# Binding the helix and strand edge of a thioesterase

An arginine projects from a helix of the target, a thioesterase from unclassified Opitutaceae, beside an exposed strand that can pair with another protein. A 63-residue minibinder was modelled against this site and mutated in rounds, each starting from the running best. All structures and outcomes here were computed, and none was checked by experiment.

Target sequence: MDVNRHANNIVYLRWVQDAAISHWRAAVDRATADAIAWVVARHEIDYKKPAFAGDVLVVRTWVEAMSAVTSERHCAIFRESDGQLLAQVRTVWCAVNPATGRPRRLPAGLDGTFVKVTSG

Starting binder: HGFEVRIRLLADSIELIFSFDSPEEARRALDQFRDAFSQYAERPGSFRFEVEGNELRITELLQ

Predicted starting complex, target first:
Amino acid sequence: MDVNRHANNIVYLRWVQDAAISHWRAAVDRATADAIAWVVARHEIDYKKPAFAGDVLVVRTWVEAMSAVTSERHCAIFRESDGQLLAQVRTVWCAVNPATGRPRRLPAGLDGTFVKVTSG
Amino acid sequence: HGFEVRIRLLADSIELIFSFDSPEEARRALDQFRDAFSQYAERPGSFRFEVEGNELRITELLQ
């Protein structure tokens, strides 16, 4: 927490990263996780309201679309106590080979893993 | 659909709280999350991991 008891704007990106990493690791096996590193190509962030010490935040994240080498991830951050939207984030991630740092193609079927929810 | 985490903001730490469908699922996630978050640690021991019931809690101490 920072000078005015507000979370500073940089820490929002930390929460986005934590949520994205967790989602990725929850959704794929270790072999896949070891074969792909993710590099941010673009962040777009709308800061709506501040977060304060003592808040509990609900961070919801999902992958909207995937291409051969990219993932478009969205994140919405809410304050639990009043349901207020604190920030909206869109991030474009690029898949790279962790040994070389060069872009690599995503394995087939990953879009089904991340965007396969259907309403029944 | 998506993924959800609760983050409790404390004066000197942040707690990430993940809820799973079962204690077994929480325990399996622990190994994966411990590996992932340890790779980001700037200091040894900056993250603490706890599983209780269906919940996995990751605490980061802030300086």

That arginine was the target's Arg25, which met Gln32, Phe33, Asp35 and Ala36 on the binder's helix. The binder's first strand formed backbone hydrogen bonds along the target from Gly54 to Thr61, while its side chains reached the target helix between Trp15 and Ala26.

## The paired strands and the neighboring helix

In round 1, Val5Leu/Leu9Glu/Phe18Met/Tyr40Asp appeared to disfavor binding in the model. On the binder's first strand, Leu9 had packed against the target's Trp15 and Leu57. Glu9 kept Trp15 and formed a salt bridge with the target's Arg14, but lost Leu57 and the backbone bonds to Gly54 and Asp55. Binder Asp40 gave up the tyrosine's contact with target Ile21, while Leu5 and Met18 stayed engaged. Trading hydrophobic packing for charge was a plausible cost, though no mutation was isolated.

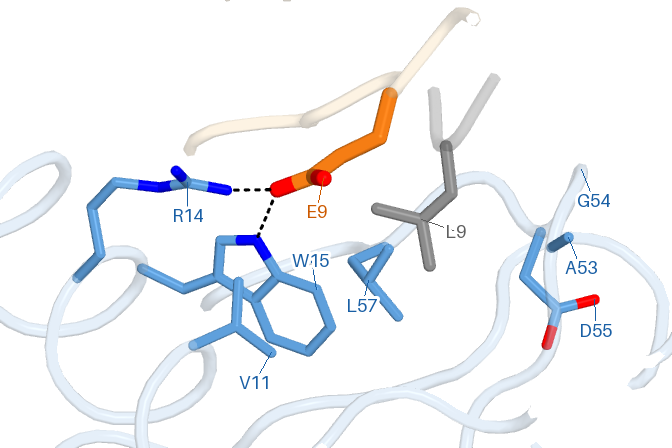
Leu9Glu near the target's Arg14, Trp15 and Leu57, with the old side chain gray, the new one orange and target residues blue. Here and below, any dashes link polar atoms that lie close in one sampled model; only those that persist from model to model count as bonds in the text.

In round 2, Phe37Trp, placed in the running best, shifted predicted binding favorably. Both rings, on the binder's helix, packed against the target's Asp18, and the larger indole may have covered that surface more fully. Elsewhere, binder Gln39 gained a hydrogen bond to target Arg25. This variant became the running best.

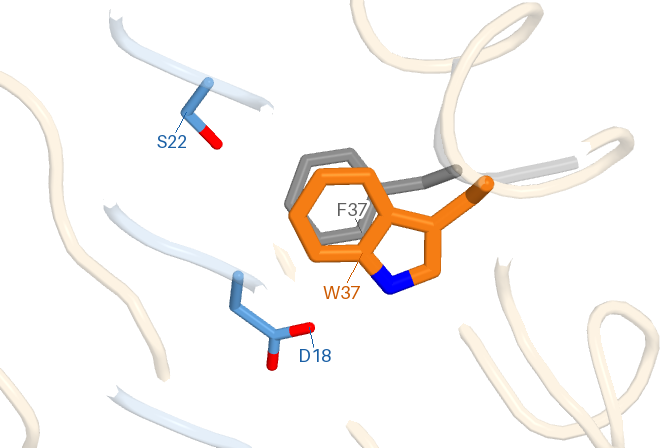
Phe37Trp beside the target's Asp18 and Ser22.

## The charged patches at Arg25 and Arg60

The Glu4Asp/Phe33Asp/Ala36Arg/Glu60Asp variant of round 3 was predicted to bind worse than the running best. Binder Phe33 had lain across the target's Ser22, Arg25 and Ala26, whereas Asp33 held only Arg25, now with a salt bridge. Binder Arg36 paired with target Asp18 but brought positive charge near Arg25. The shorter Asp60 lost the binder's salt bridge to target Arg14, while Asp4 kept its contacts. The new ion pairs apparently could not offset the losses.

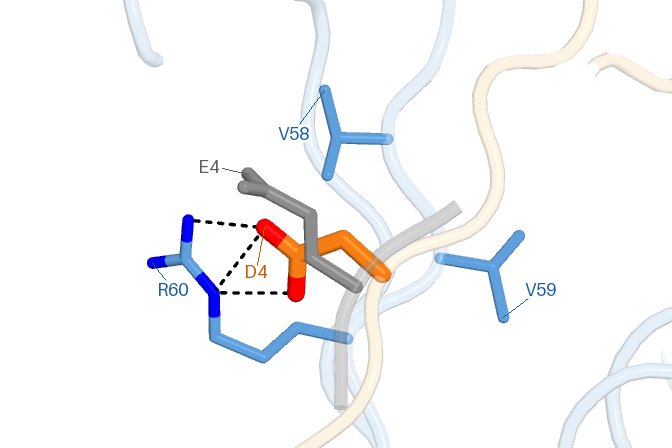
Glu4Asp beside the target's Val58, Val59 and Arg60.

Taken on its own in round 4, Glu4Asp appeared neutral for predicted binding and was not kept. Either acid on the binder's first strand packed against the target's Val58 and formed a salt bridge with Arg60. This pointed to the other mutations as the source of round 3's decline.

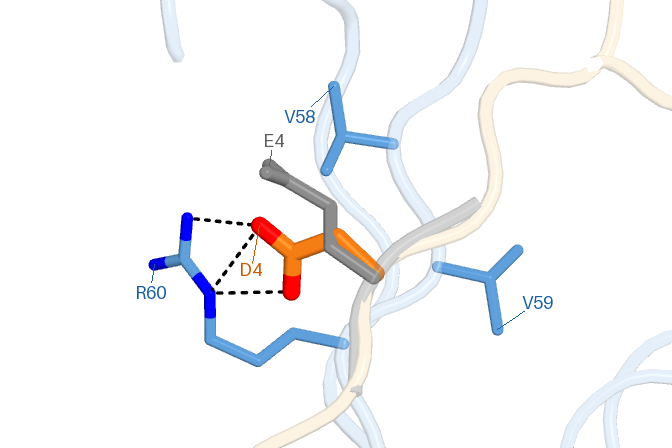
Glu4Asp with the target's strand from Val58 to Arg60.

In round 5, Asp35Glu shifted modelled binding unfavorably. On the binder's helix, both acids bridged the target's Arg25 and Arg30, and glutamate even avoided the like charge of target Asp34. However, binder Gln32 stopped packing against Arg25. The longer, more flexible side chain may have unsettled this cluster, although the contacts offered no firm explanation.

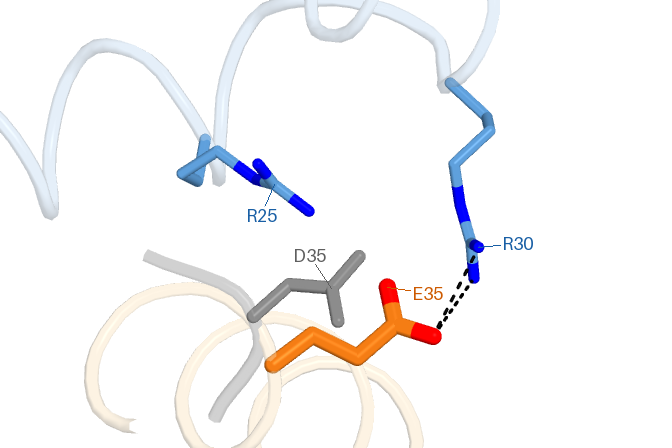
Asp35Glu beside the target's Arg25 and Arg30.

Round 6 compared Glu4Asp/Asp35Glu/Ala36Gly/Gln39Arg with the running best, and its predicted binding was far worse. The binder's hold on target Arg25 largely dissolved: Glu35 bridged only Arg30, Gly36 scarcely reached Arg25, and Arg39 lost the glutamine's hydrogen bond without finding a stable partner. Binder Asp4 also lacked its salt bridge to target Arg60. Glycine tends to destabilize helices, which may have added to the damage.

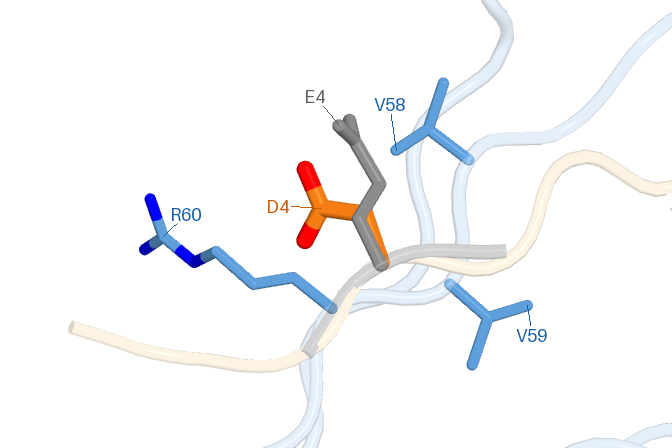
Glu4Asp near the target's Val58, Val59 and Arg60.

In round 7, Asp31Asn by itself was predicted to disfavor binding. This position on the binder's helix only grazed the target's Arg30 with either side chain, so direct contacts explained little. Removing a negative charge near the target's arginines may have weakened a longer-range attraction, and binder Gln32 also lost a hydrogen bond to Arg25.

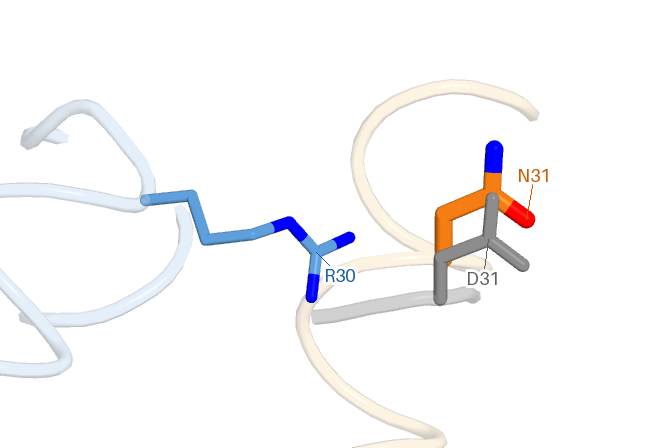
Asp31Asn near the target's Arg30.

In round 8, Gly2Thr/Gln32Ser/Gln39Arg/Ala41Arg moved predicted binding in the favorable direction. Binder Thr2 packed against target Arg60, which glycine had not done. Ser32 made less contact than glutamine but still hydrogen bonded to the target's Arg25. Binder Arg39, unpartnered in round 6, now formed a salt bridge with target Asp34, despite the nearby Arg25 and Arg30. In the loop after the binder's helix, Arg41 reached the target's Asp18 and packed against Arg14, where alanine had made no lasting contact. No mutation could be credited individually, and all were carried into the new running best.

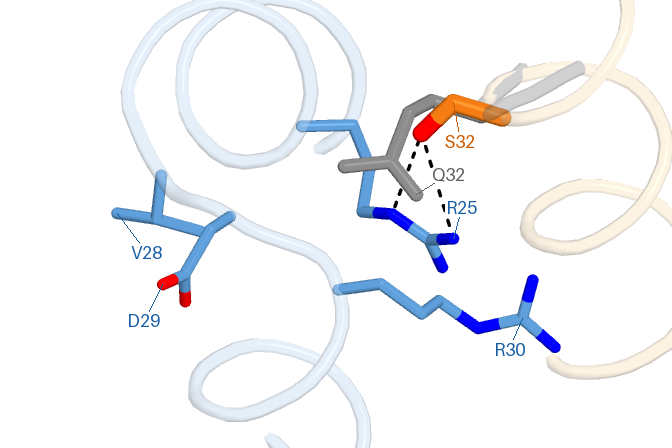
Gln32Ser beside the target's Arg25, Val28, Asp29 and Arg30.

## The aromatic side of the binder's helix

Round 9's Val5Leu/Phe33Thr/Tyr40Trp/Arg41Gly variant was judged far worse in modelled binding. Binder Thr33 lost all of the phenylalanine's packing on the target's Ser22, Arg25 and Ala26, and Gly41 lost the contacts with Arg14 and Asp18. Binder Leu5 no longer packed on target Val59. Trp40 still covered the target's Ile21 but lacked the tyrosine's hydrogen bond to the backbone of Trp38. With so much removed at once, the cost could not be apportioned.

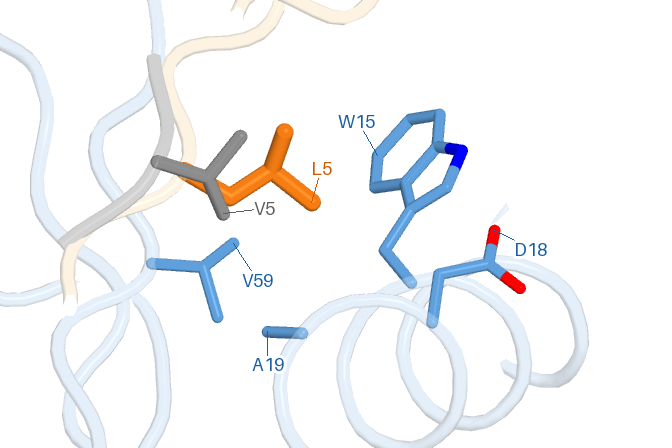
Val5Leu among the target's Trp15, Asp18, Ala19 and Val59.

Taken alone in round 10, the reversal Trp37Phe appeared to disfavor predicted binding. The binder's ring still packed on target Asp18, so the contact partners did not explain the difference. Together with round 2, however, this showed a preference for tryptophan over phenylalanine in two backgrounds, perhaps for its broader surface.

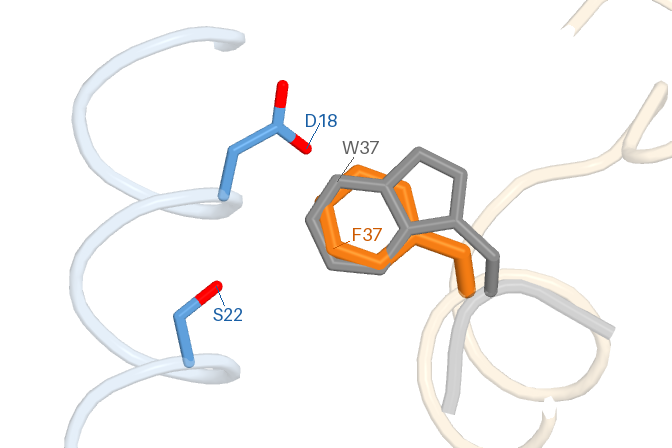
Trp37Phe beside the target's Asp18 and Ser22.

## The surface around Trp15 and Asp18

In round 11, Ile14Val left predicted binding about where it was, and the running best stood. On the binder's second strand, isoleucine had only brushed the target's Trp15, while valine packed against it. Either branched hydrophobic residue seemed adequate at this margin of the interface.

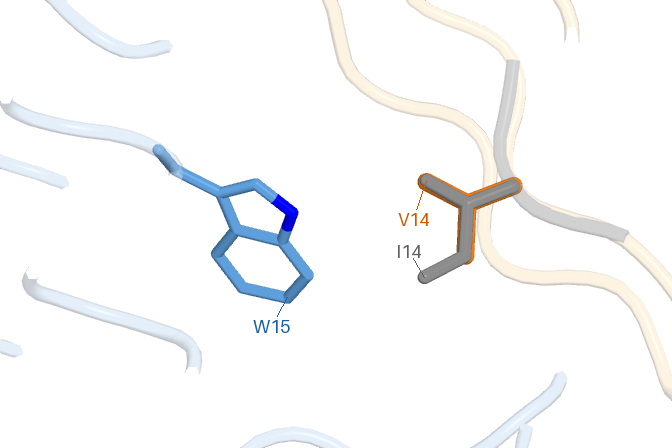
Ile14Val beside the target's Trp15.

The Ile7Val variant of round 12 was judged roughly equivalent in computed binding and was not adopted. On the binder's first strand, valine lost the packing with target Val59 but kept Trp15 and the backbone bond to Leu57. Those surviving contacts, and valine's suitability for strands, probably made the trim tolerable.

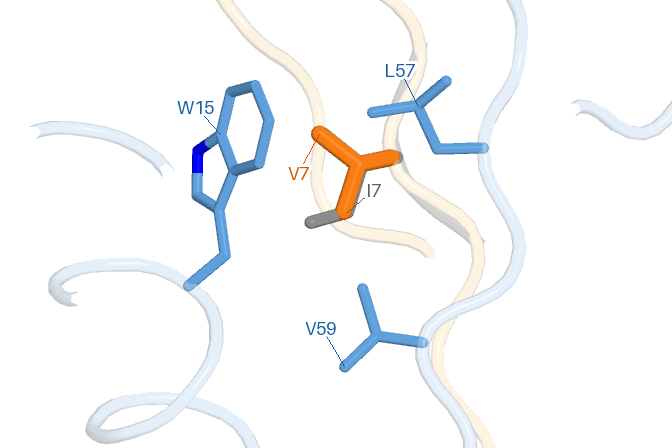
Ile7Val among the target's Trp15, Leu57 and Val59.

In round 13, Arg6Glu on its own appeared neutral for predicted binding, so arginine stayed. Reversing this charge on the binder's first strand replaced a salt bridge to the target's Glu80 with a like-charge approach, while adding packing on Val56. The ion pair may have been worth little, as is common where water screens charges.

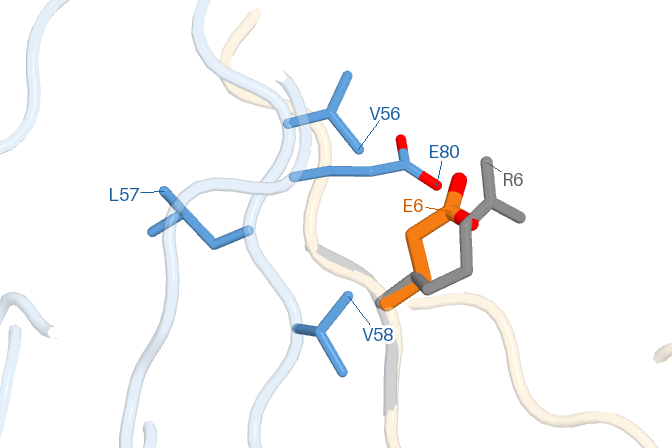
Arg6Glu near the target's Val56, Leu57, Val58 and Glu80.

In round 14, Arg8His/Asp35Pro/Trp37Tyr/Arg39Glu shifted modelled binding sharply for the worse. Binder Pro35 lost the salt bridges to the target's Arg25 and Arg30, and proline, lacking a backbone NH, probably disturbed the helix. Binder Glu39 gave up the pairing with target Asp34, and Tyr40 came away from Ile21. His8 still packed on the target's Val56, and Tyr37 kept Asp18 while adding a hydrogen bond to Ser22. Proline was a likely culprit, but was never tested alone.

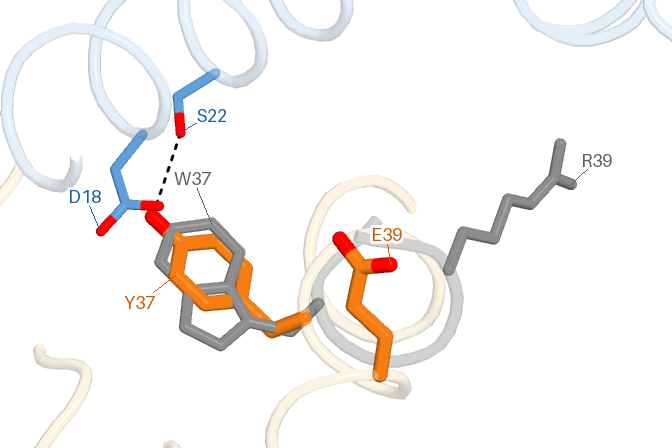
Arg39Glu and Trp37Tyr with the target's Asp18 and Ser22, the old binder laid onto the new pose.

Round 15 set Ile14Lys against the running best, and its binding was predicted to be worse. The binder's lysine formed a salt bridge with target Asp18 but sat close to the positive Arg14 and no longer touched Trp15. Since valine had been tolerated, this position seemed to prefer a branched hydrophobic residue to a positive charge.

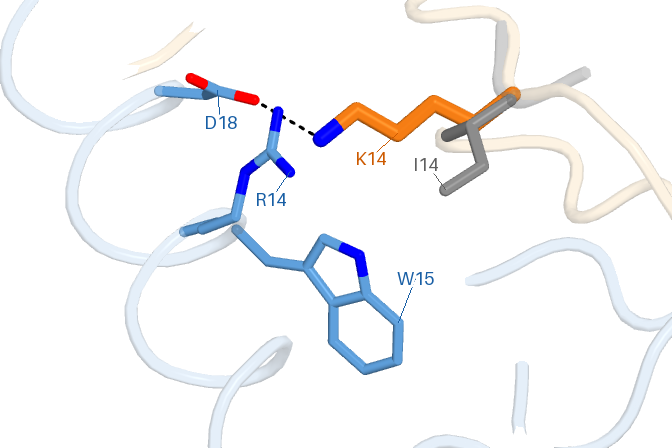
Ile14Lys among the target's Arg14, Trp15 and Asp18.

In round 16, Val5Ala alone appeared to disfavor binding in the model. Alanine preserved the binder's backbone bond to target Val59 but lost the side-chain packing on Ala19 and Val59. Strand pairing apparently needed the support of a side chain large enough to fill the space between the target's helix and strand.

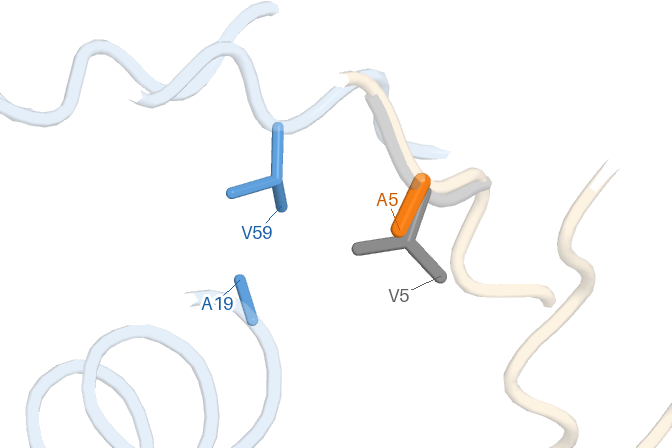
Val5Ala between the target's Ala19 and Val59.

In round 17, Leu16Lys caused a large unfavorable shift in predicted binding. On the binder's second strand, lysine kept leucine's packing against target Asp18 and added a salt bridge. Meanwhile, binder Val5 lost target Ala19, and binder Asp35 lost its bridge to target Arg30. Stripping water from a charge in a packed position is costly, and that may have outweighed the new pairing.

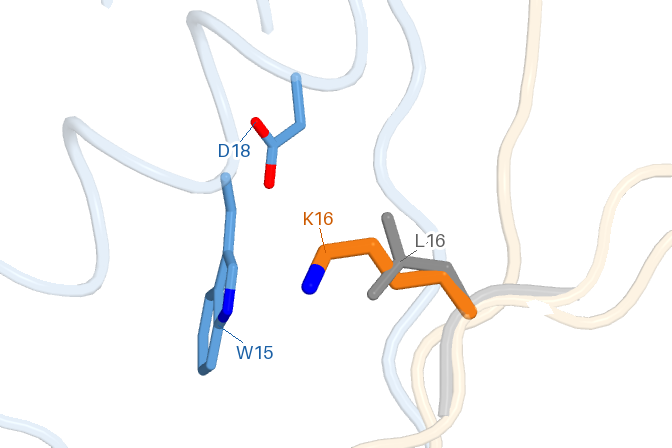
Leu16Lys beside the target's Trp15 and Asp18.

## What this target wants from a binder

The best design came from round 8 and carried Gly2Thr/Gln32Ser/Phe37Trp/Gln39Arg/Ala41Arg. It was predicted to bind far better than the starting binder, with a confidently modelled interface.

Final binder: HTFEVRIRLLADSIELIFSFDSPEEARRALDSFRDAWSRYRERPGSFRFEVEGNELRITELLQ

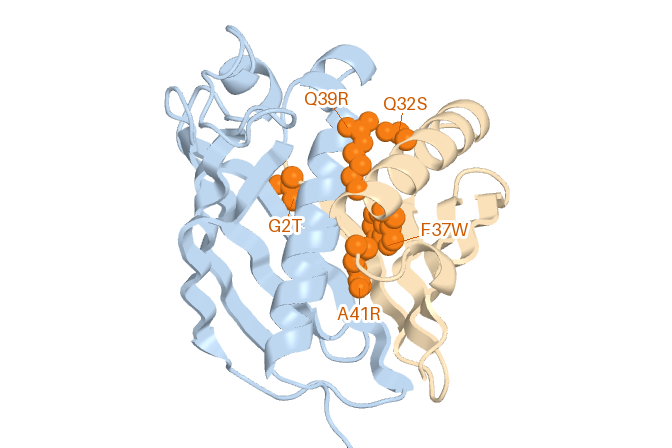
The final complex, with the target pale blue, the binder pale orange and side chains that differ from the start shown as orange spheres.

The predictions favored a binder strand paired with the target from Gly54 to Thr61, with hydrophobic side chains at binder positions 3, 5, 7 and 9. Valine beat alanine at position 5, whereas position 7 accepted isoleucine or valine. Position 4 took either acid, and position 6 either charge.

Against the target helix, the models favored binder Leu16 and Trp37 over target Asp18, and isoleucine or valine at binder position 14. Binder Phe33 and Tyr40 supplied further packing, though they were only replaced in groups. The target's Arg25 and Arg30 were best served by aspartates at binder positions 31 and 35. Binder Thr2, Ser32, Arg39 and Arg41 were favored as a set.

The predictions argued against lysine at binder positions 14 and 16 and, less directly, against glycine or proline in the binder's helix. A salt bridge to the target's Asp18 accompanied a gain when it came from the binder's loop, but did not compensate for replacing hydrophobic residues on its second strand.